The target was a bacterial restriction endonuclease subunit S, possibly a single domain of it.

Target sequence: MSAEKLPKGWVETQLENIVDILDSMRVPVNNSERQSRIAGKKENELYPYFGATGEVGKIDDYIFDEELVALGEDGVPFFDGHKNKAYMLYGKTWVNNHAHVIRAISGLSHNKYLCHYLNQFDYHDYVNGGTRLKLTQANMRKLPG

Starting minibinder sequence: MSKEDEEEFIEVFKKNGRNRLLVPDEDSDSDSKIDDKSLDKIFDELDEFLPDKPDKKLKGEAFFYLFYMANKGVPVNKETLEEVVELLEKR

This is the structural model for those sequences.
């Protein structure tokens, strides 16, 4: 274990200390119901619907209306250094239960910084599963351990 | 940014800490702290500037550098980012 030197005025922390976690506000909608809700609606009546790694369709309502960060929960290419695990949410959006939703606490961190941090993070010790990797909220809260 | 600050950044980030989560100390009284909207603009401009590279590690290191510099109140632009990327690639 090497002695690590931090930049002056900076501290090391865990994710839960610098974000609000909004996972409890997520709502999954099965594909049949979602297709029924959007049938016959104009583009300006629809909002993006997000899943594990990004937008997967449209829906006729929204849960969030702010800048946020989504981080895939399951079905995510966590070990592919060339693919996004986290992505930005802007404006009116709906998120299902396959992505975590976080907001940087103002004055402590910044959403875009966190998005890039989470995309470069090494998830090997934090995800479970064989063919379908999962990052639990409990493990996400403690990043990087 | 001084040469010593550049070397400190390179040493901390490249050798030790792509998994470390570093933020400014909340108890620090910094006159140079940049507001969120200005930081958003800087990140958006430089994210569009960065090469469409698949390597998330290098991109993450570059954005940590931007966050560090912006919070020190040092002007950050595309030329500064190019210099840091070159330094990181040479190590």

All structures and binding outcomes here were computed, and none was measured.

## Mutant 1: L21E

For L21E, predicted binding fell sharply against the starting design, the initial reference. The binder's loop residue Leu21 had made a backbone hydrogen bond with target Thr13 and nestled among Gln14, Leu15, Ile18, Tyr117 and Pro144. Glutamate gave no reliable pose, probably because this largely nonpolar pocket accommodates charge poorly.

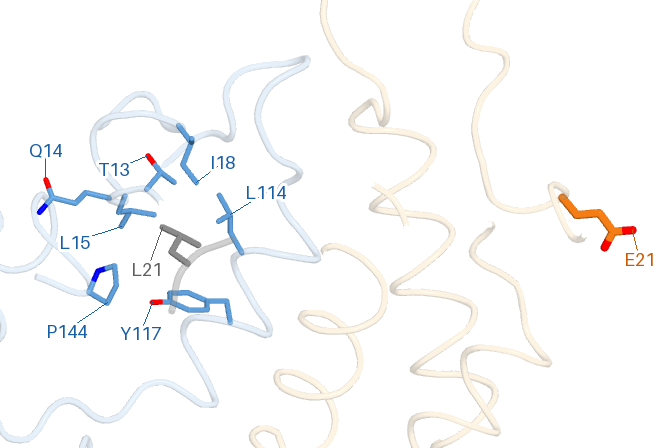
L21E overlaid on the earlier pose, with the old side chain gray, the new one orange, and target residues including Leu15, Ile18 and Tyr117 blue. Throughout, dashed lines are the polar contacts of just the one model drawn; the description keeps to bonds found in a majority of the models.

## Mutant 2: P24S

The modelled interaction suffered badly with P24S. Pro24, in the binder's strand, had rested against target Trp10, and the mutant could not be placed with confidence. Serine may lack both the nonpolar surface and the backbone restraint needed here.

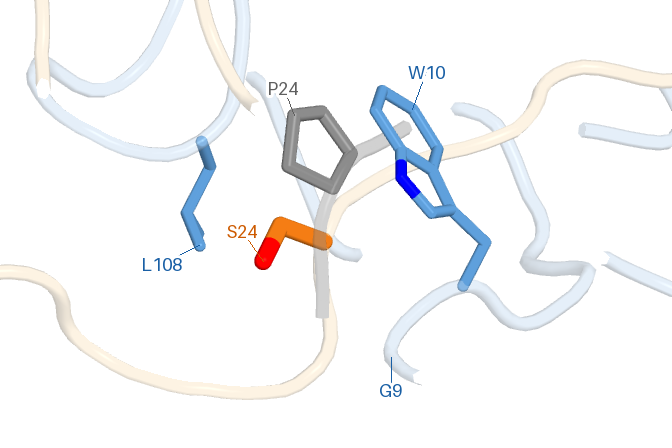
P24S beside target Gly9, Trp10 and Leu108.

## Mutant 3: D40I/F67A

With D40I/F67A, the modelled complex seemed more loosely bound. In binder helix 2, Ile40 lost aspartate's hydrogen bond to target His110 and salt bridge to Lys112, although binder Asp47 now paired with that lysine. In helix 3, Ala67 retained phenylalanine's contact with target Trp10 but not Tyr113. Either loss could have been responsible.

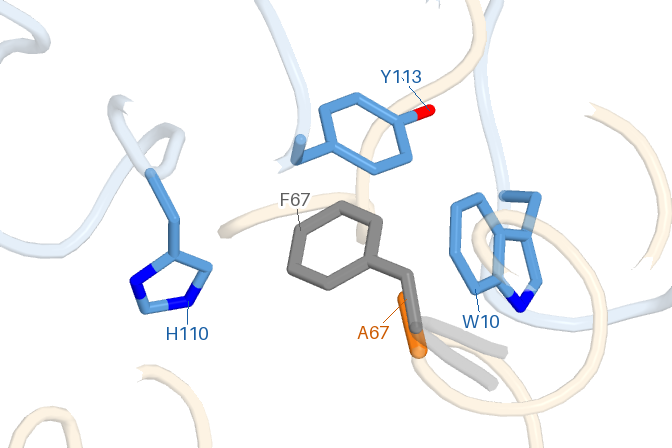
F67A with target Trp10, His110 and Tyr113.

## Mutant 4: R20K

For R20K, predicted binding was essentially flat, and the reference stood. Arg20, in a binder loop, had formed salt bridges with target Glu4 and Glu12. Lysine kept only the Glu12 pairing, suggesting that the link to Glu4 was dispensable.

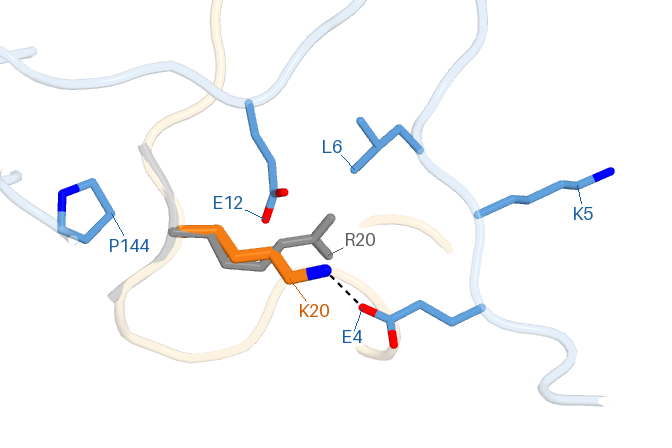
R20K near target Glu4 and Glu12.

## Mutant 5: L21N

The predicted interaction deteriorated greatly with L21N, and no dependable pose emerged. Asparagine is uncharged and close to leucine in size, so the target pocket around Leu15, Ile18 and Tyr117 appeared to disfavor polarity as well as charge.

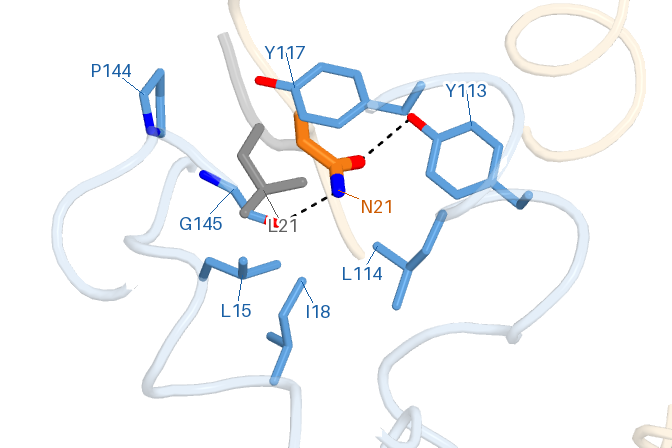
L21N among target Leu15, Ile18, Tyr117 and Pro144.

## Mutant 6: N16Y/S30D

With N16Y/S30D, the modelled complex seemed far more tightly bound, and this mutant became the reference. Asn16, in binder helix 1, had touched target Glu4, whereas Tyr16 had no persistent partner in this model. Binder loop position 30 had none before or after. Binder Lys56 gained contact with target Gly81 and lost Gln120, but the contacts did not explain so large a gain.

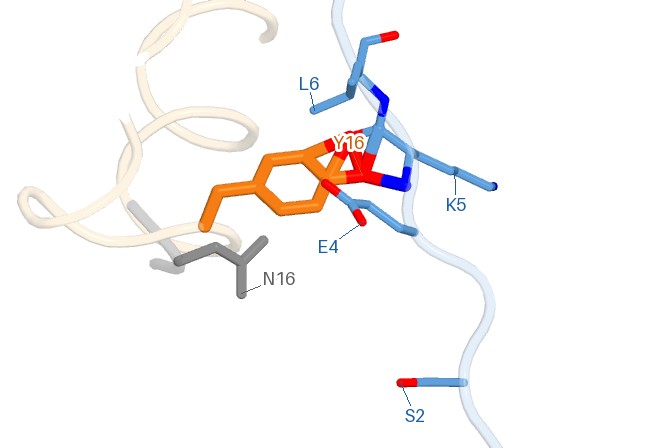
N16Y near target Glu4, Lys5 and Leu6.

## Mutant 7: D36N

For D36N, predicted binding went down. Asn36, in binder helix 2, preserved aspartate's contact with target His110 and added a backbone hydrogen bond to it, while binder Asn19 lost its bond to target Tyr117. The negative charge may have been useful, but the contacts left the cause unclear.

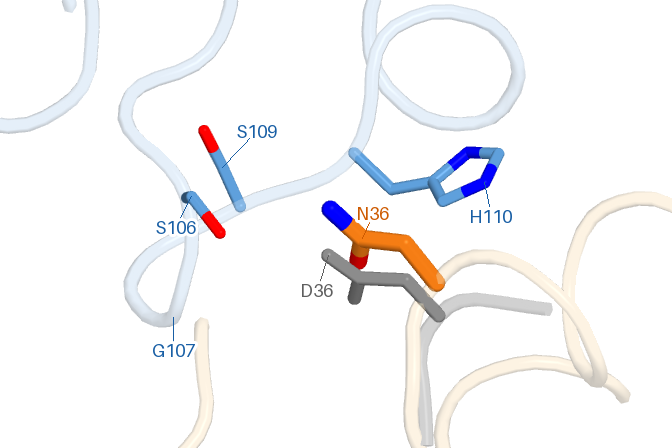
D36N beside target Ser106 and His110.

## Mutant 8: F67L

The computed interaction suffered with F67L. Binder Leu67 still reached target Trp10 and Tyr113, as phenylalanine had. Together with the earlier alanine mutant, this suggested that a broad aromatic ring fitted these target rings better than a smaller aliphatic group.

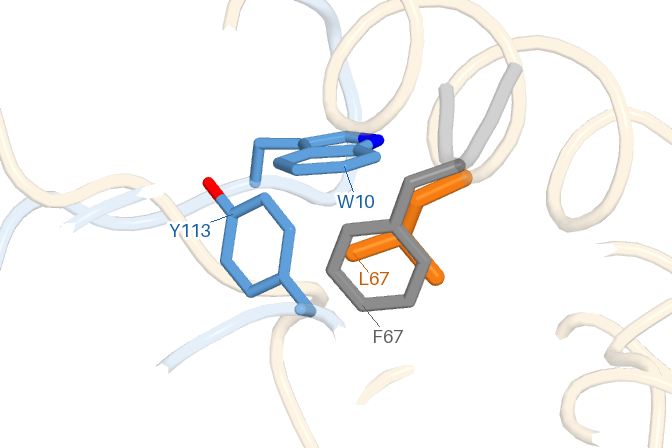
F67L against target Trp10 and Tyr113.

## Mutant 9: P24N/E26M/L39N

With P24N/E26M/L39N, the complex was predicted to be much more loosely bound and had no trustworthy pose. In the reference, binder Pro24 met target Trp10, Glu26 met Leu108, and Leu39 met His110. Losing proline could have sufficed, given P24S, but the edits were not separated.

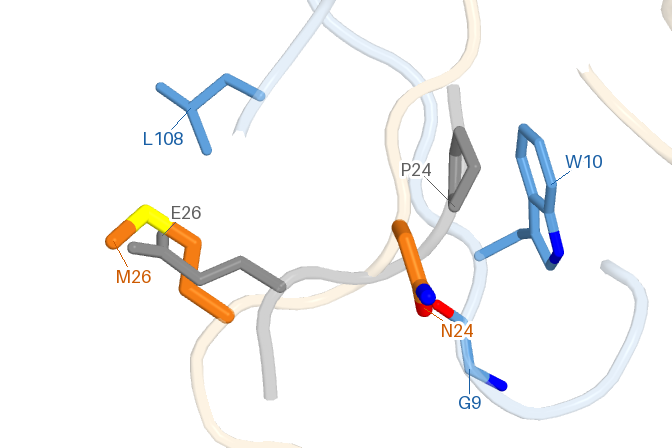
P24N and E26M near target Gly9, Trp10 and Leu108.

## Mutant 10: R20F/D47A/F67L

For R20F/D47A/F67L, predicted binding dropped steeply, leaving the binder's position uncertain. Phe20 could not reproduce arginine's salt bridges to target Glu4 and Glu12, while binder Asp47 had only grazed target His116. F67L had been unfavorable alone, and removing the charge at position 20 plausibly compounded that cost.

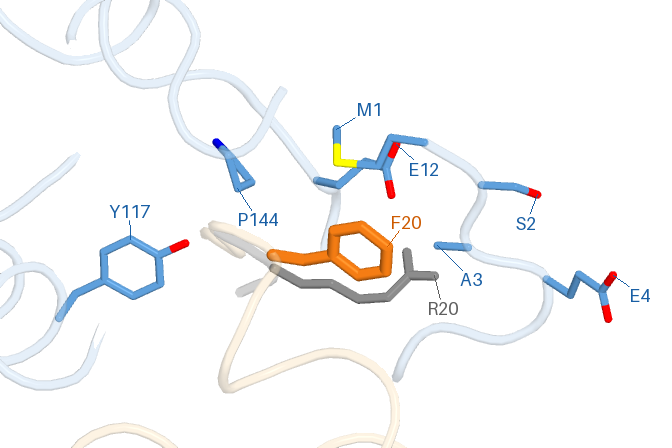
R20F near target Glu4, Glu12 and Tyr117.

## Mutant 11: V12W/R20N

The modelled interaction suffered heavily with V12W/R20N. In binder helix 1, Trp12 extended valine's contact with target Pro7 to Lys5 and Leu6. Asn20, however, lost arginine's salt bridges and only brushed target Glu12. Binder links to target Asp122, Tyr113 and Lys112 also disappeared. The lost charge or the added bulk may have unsettled the wider interface.

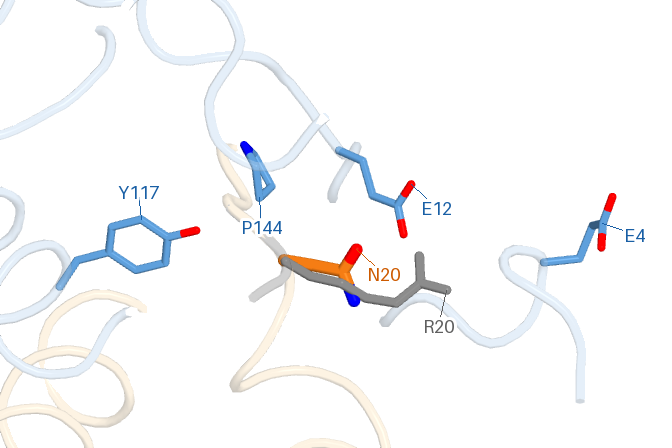
R20N with target Glu4, Glu12, Tyr117 and Pro144.

## Mutant 12: V23I/K56L

With V23I/K56L, the modelled complex seemed about as tightly bound, and neither edit was retained. In the binder's strand, Ile23 kept valine's backbone bond to target Val11 and contact with Ile18, and also reached Thr13. In helix 3, Leu56 stayed against the target's Gly81–Lys83 loop but lost lysine's hydrogen bond to Asn84. The effects may have been small or offsetting.

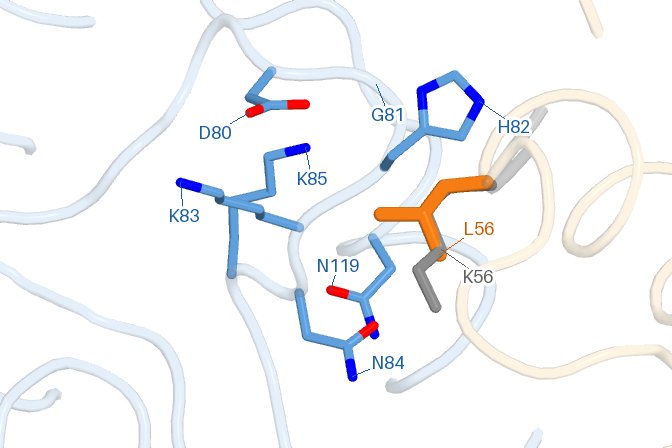
K56L beside target Gly81, His82, Lys83 and Asn84.

## Mutant 13: R20K/L21V/F43L

For R20K/L21V/F43L, predicted binding was far lower, with no credible pose. R20K had been neutral alone, which pointed toward the other edits. Valine might underfill the target pocket occupied by binder Leu21, and leucine might cover less of target His110, Lys112 and Tyr113 than Phe43 had from helix 2.

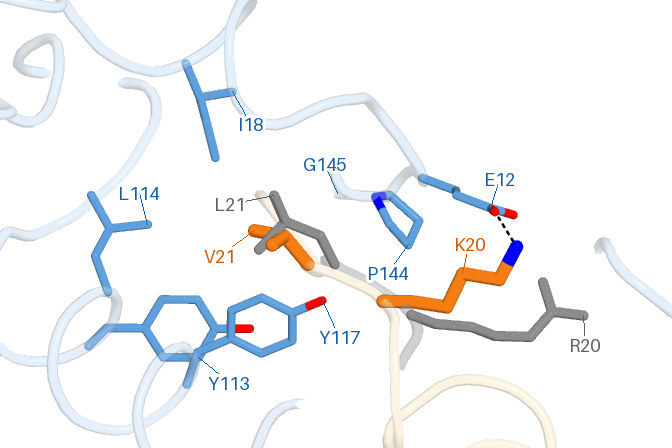
L21V and R20K near target Glu12, Ile18 and Tyr117.

## Mutant 14: D31T/I34P/K56L

The predicted interaction benefited from D31T/I34P/K56L, which became the reference. Binder loop positions 31 and 34 had lacked stable contacts. Thr31 now lay against target Gly9 and Trp10, while Pro34 remained unengaged. Leu56 again gave up target Asn84. Binder Asp30 also reached target Lys8, and binder Lys57 bonded to the backbone of target Gln120. Since K56L had appeared in a neutral mutant, a better-seated loop was a plausible explanation, though no edit was isolated.

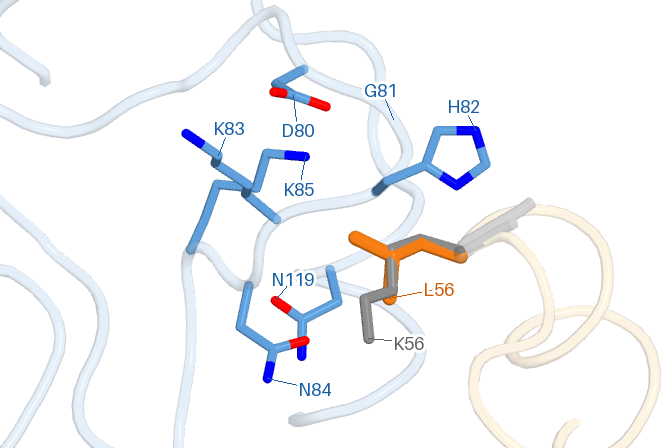
K56L with target Gly81, His82, Lys83 and Asn119.

## Mutant 15: L21R/V23M/L39T

With L21R/V23M/L39T, the modelled complex seemed far looser, and its arrangement was unresolved. Arginine brought charge to the binder position facing the target's Leu15 pocket, consistent with the earlier losses there. Replacing binder Val23, beside target Ile18, and Leu39, beside His110, may also have contributed.

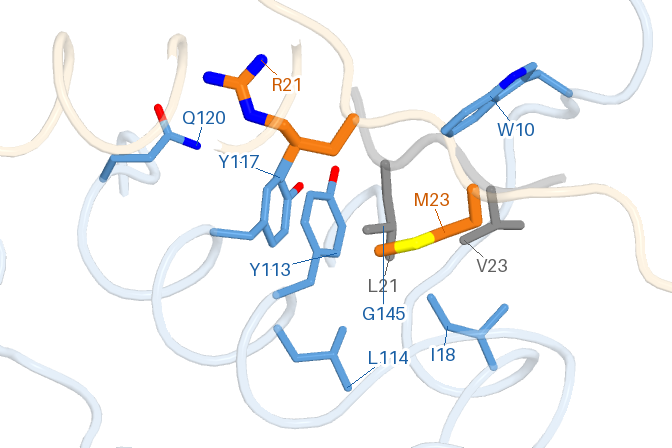
L21R and V23M near target Trp10, Ile18 and Tyr117.

## Mutant 16: R18K

For R18K, predicted binding rose, and the edit joined the reference. Arg18, in binder helix 1, had made a backbone hydrogen bond with target Gln120, whereas lysine held no lasting contact. Binder Lys15 picked up target Leu6, but Asn19, Leu22 and Lys57 each gave up an interaction. These shifts did not account for the improvement.

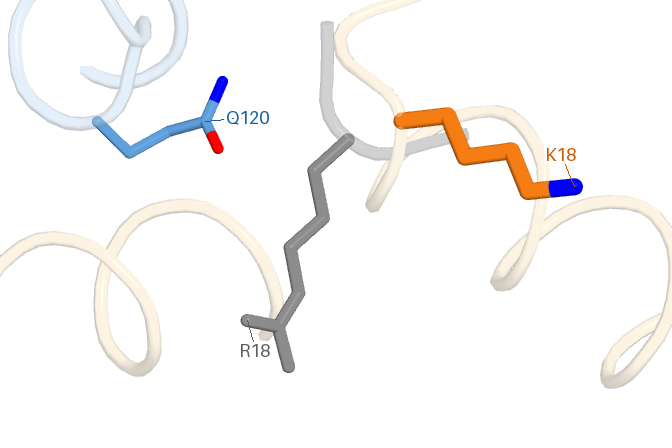
R18K near target Gln120.

## Mutant 17: N19K/V23I/D47E

The computed interaction suffered with N19K/V23I/D47E. In the binder loop, Lys19 kept asparagine's backbone bond to target Tyr117 but lost Phe121 and Asp122. Ile23 again broadened its contacts, and Glu47 gained a hydrogen bond to target His116. Binder Tyr16, which in the reference lay against target Tyr117 and Gln120, lost both. The losses around positions 16 and 19 may have outweighed the additions.

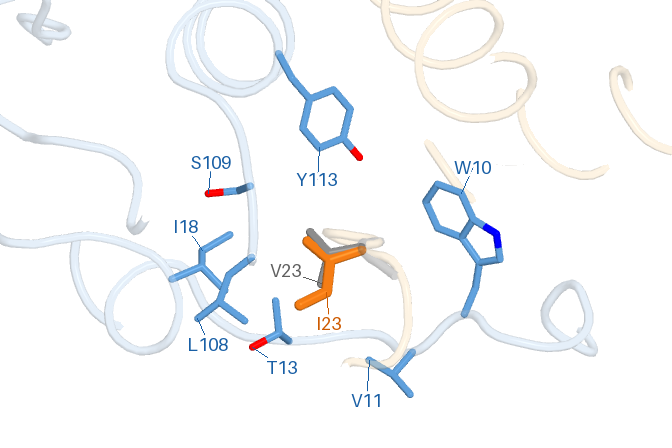
V23I among target Val11, Thr13 and Ile18.

## The best design and the target's preferences

The best design was mutant 16, carrying N16Y/R18K/S30D/D31T/I34P/K56L. It had a confidently modelled interface and was predicted to bind far better than the start.

Final sequence: MSKEDEEEFIEVFKKYGKNRLLVPDEDSDDTSKPDDKSLDKIFDELDEFLPDKPDLKLKGEAFFYLFYMANKGVPVNKETLEEVVELLEKR

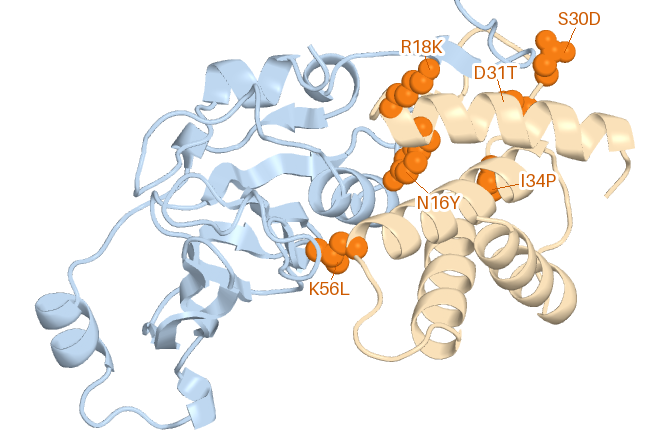
The final complex, with the target pale blue, the binder pale orange and side chains changed from the start as orange spheres.

The predictions favored a binder segment, residues 21–25, paired through its backbone with target Thr13, Val11 and Gly9. Leucine at 21 suited the pocket formed by target Leu15, Ile18 and Tyr117, and proline at 24 suited Trp10. An aromatic ring was preferred at binder position 67, against target Trp10 and Tyr113. Binder Phe43 and Tyr16 also met Tyr113 in the final model, although their separate contributions were untested.

Around this core, the predictions favored arginine or lysine at binder position 20, facing target Glu12, and aspartate at 36, beside His110. Lysine was preferred to arginine at 18, for unclear reasons. Less direct evidence supported binder Asn19 near target Asp122, Asp40 near Lys112, and Thr31 against Trp10.

The changes to avoid were polar or charged residues at binder position 21, loss of Pro24, a smaller side chain at 67 and, probably, loss of the positive charge at 20. Added contacts did not reliably improve predicted binding, and every mutant that advanced left these core residues intact.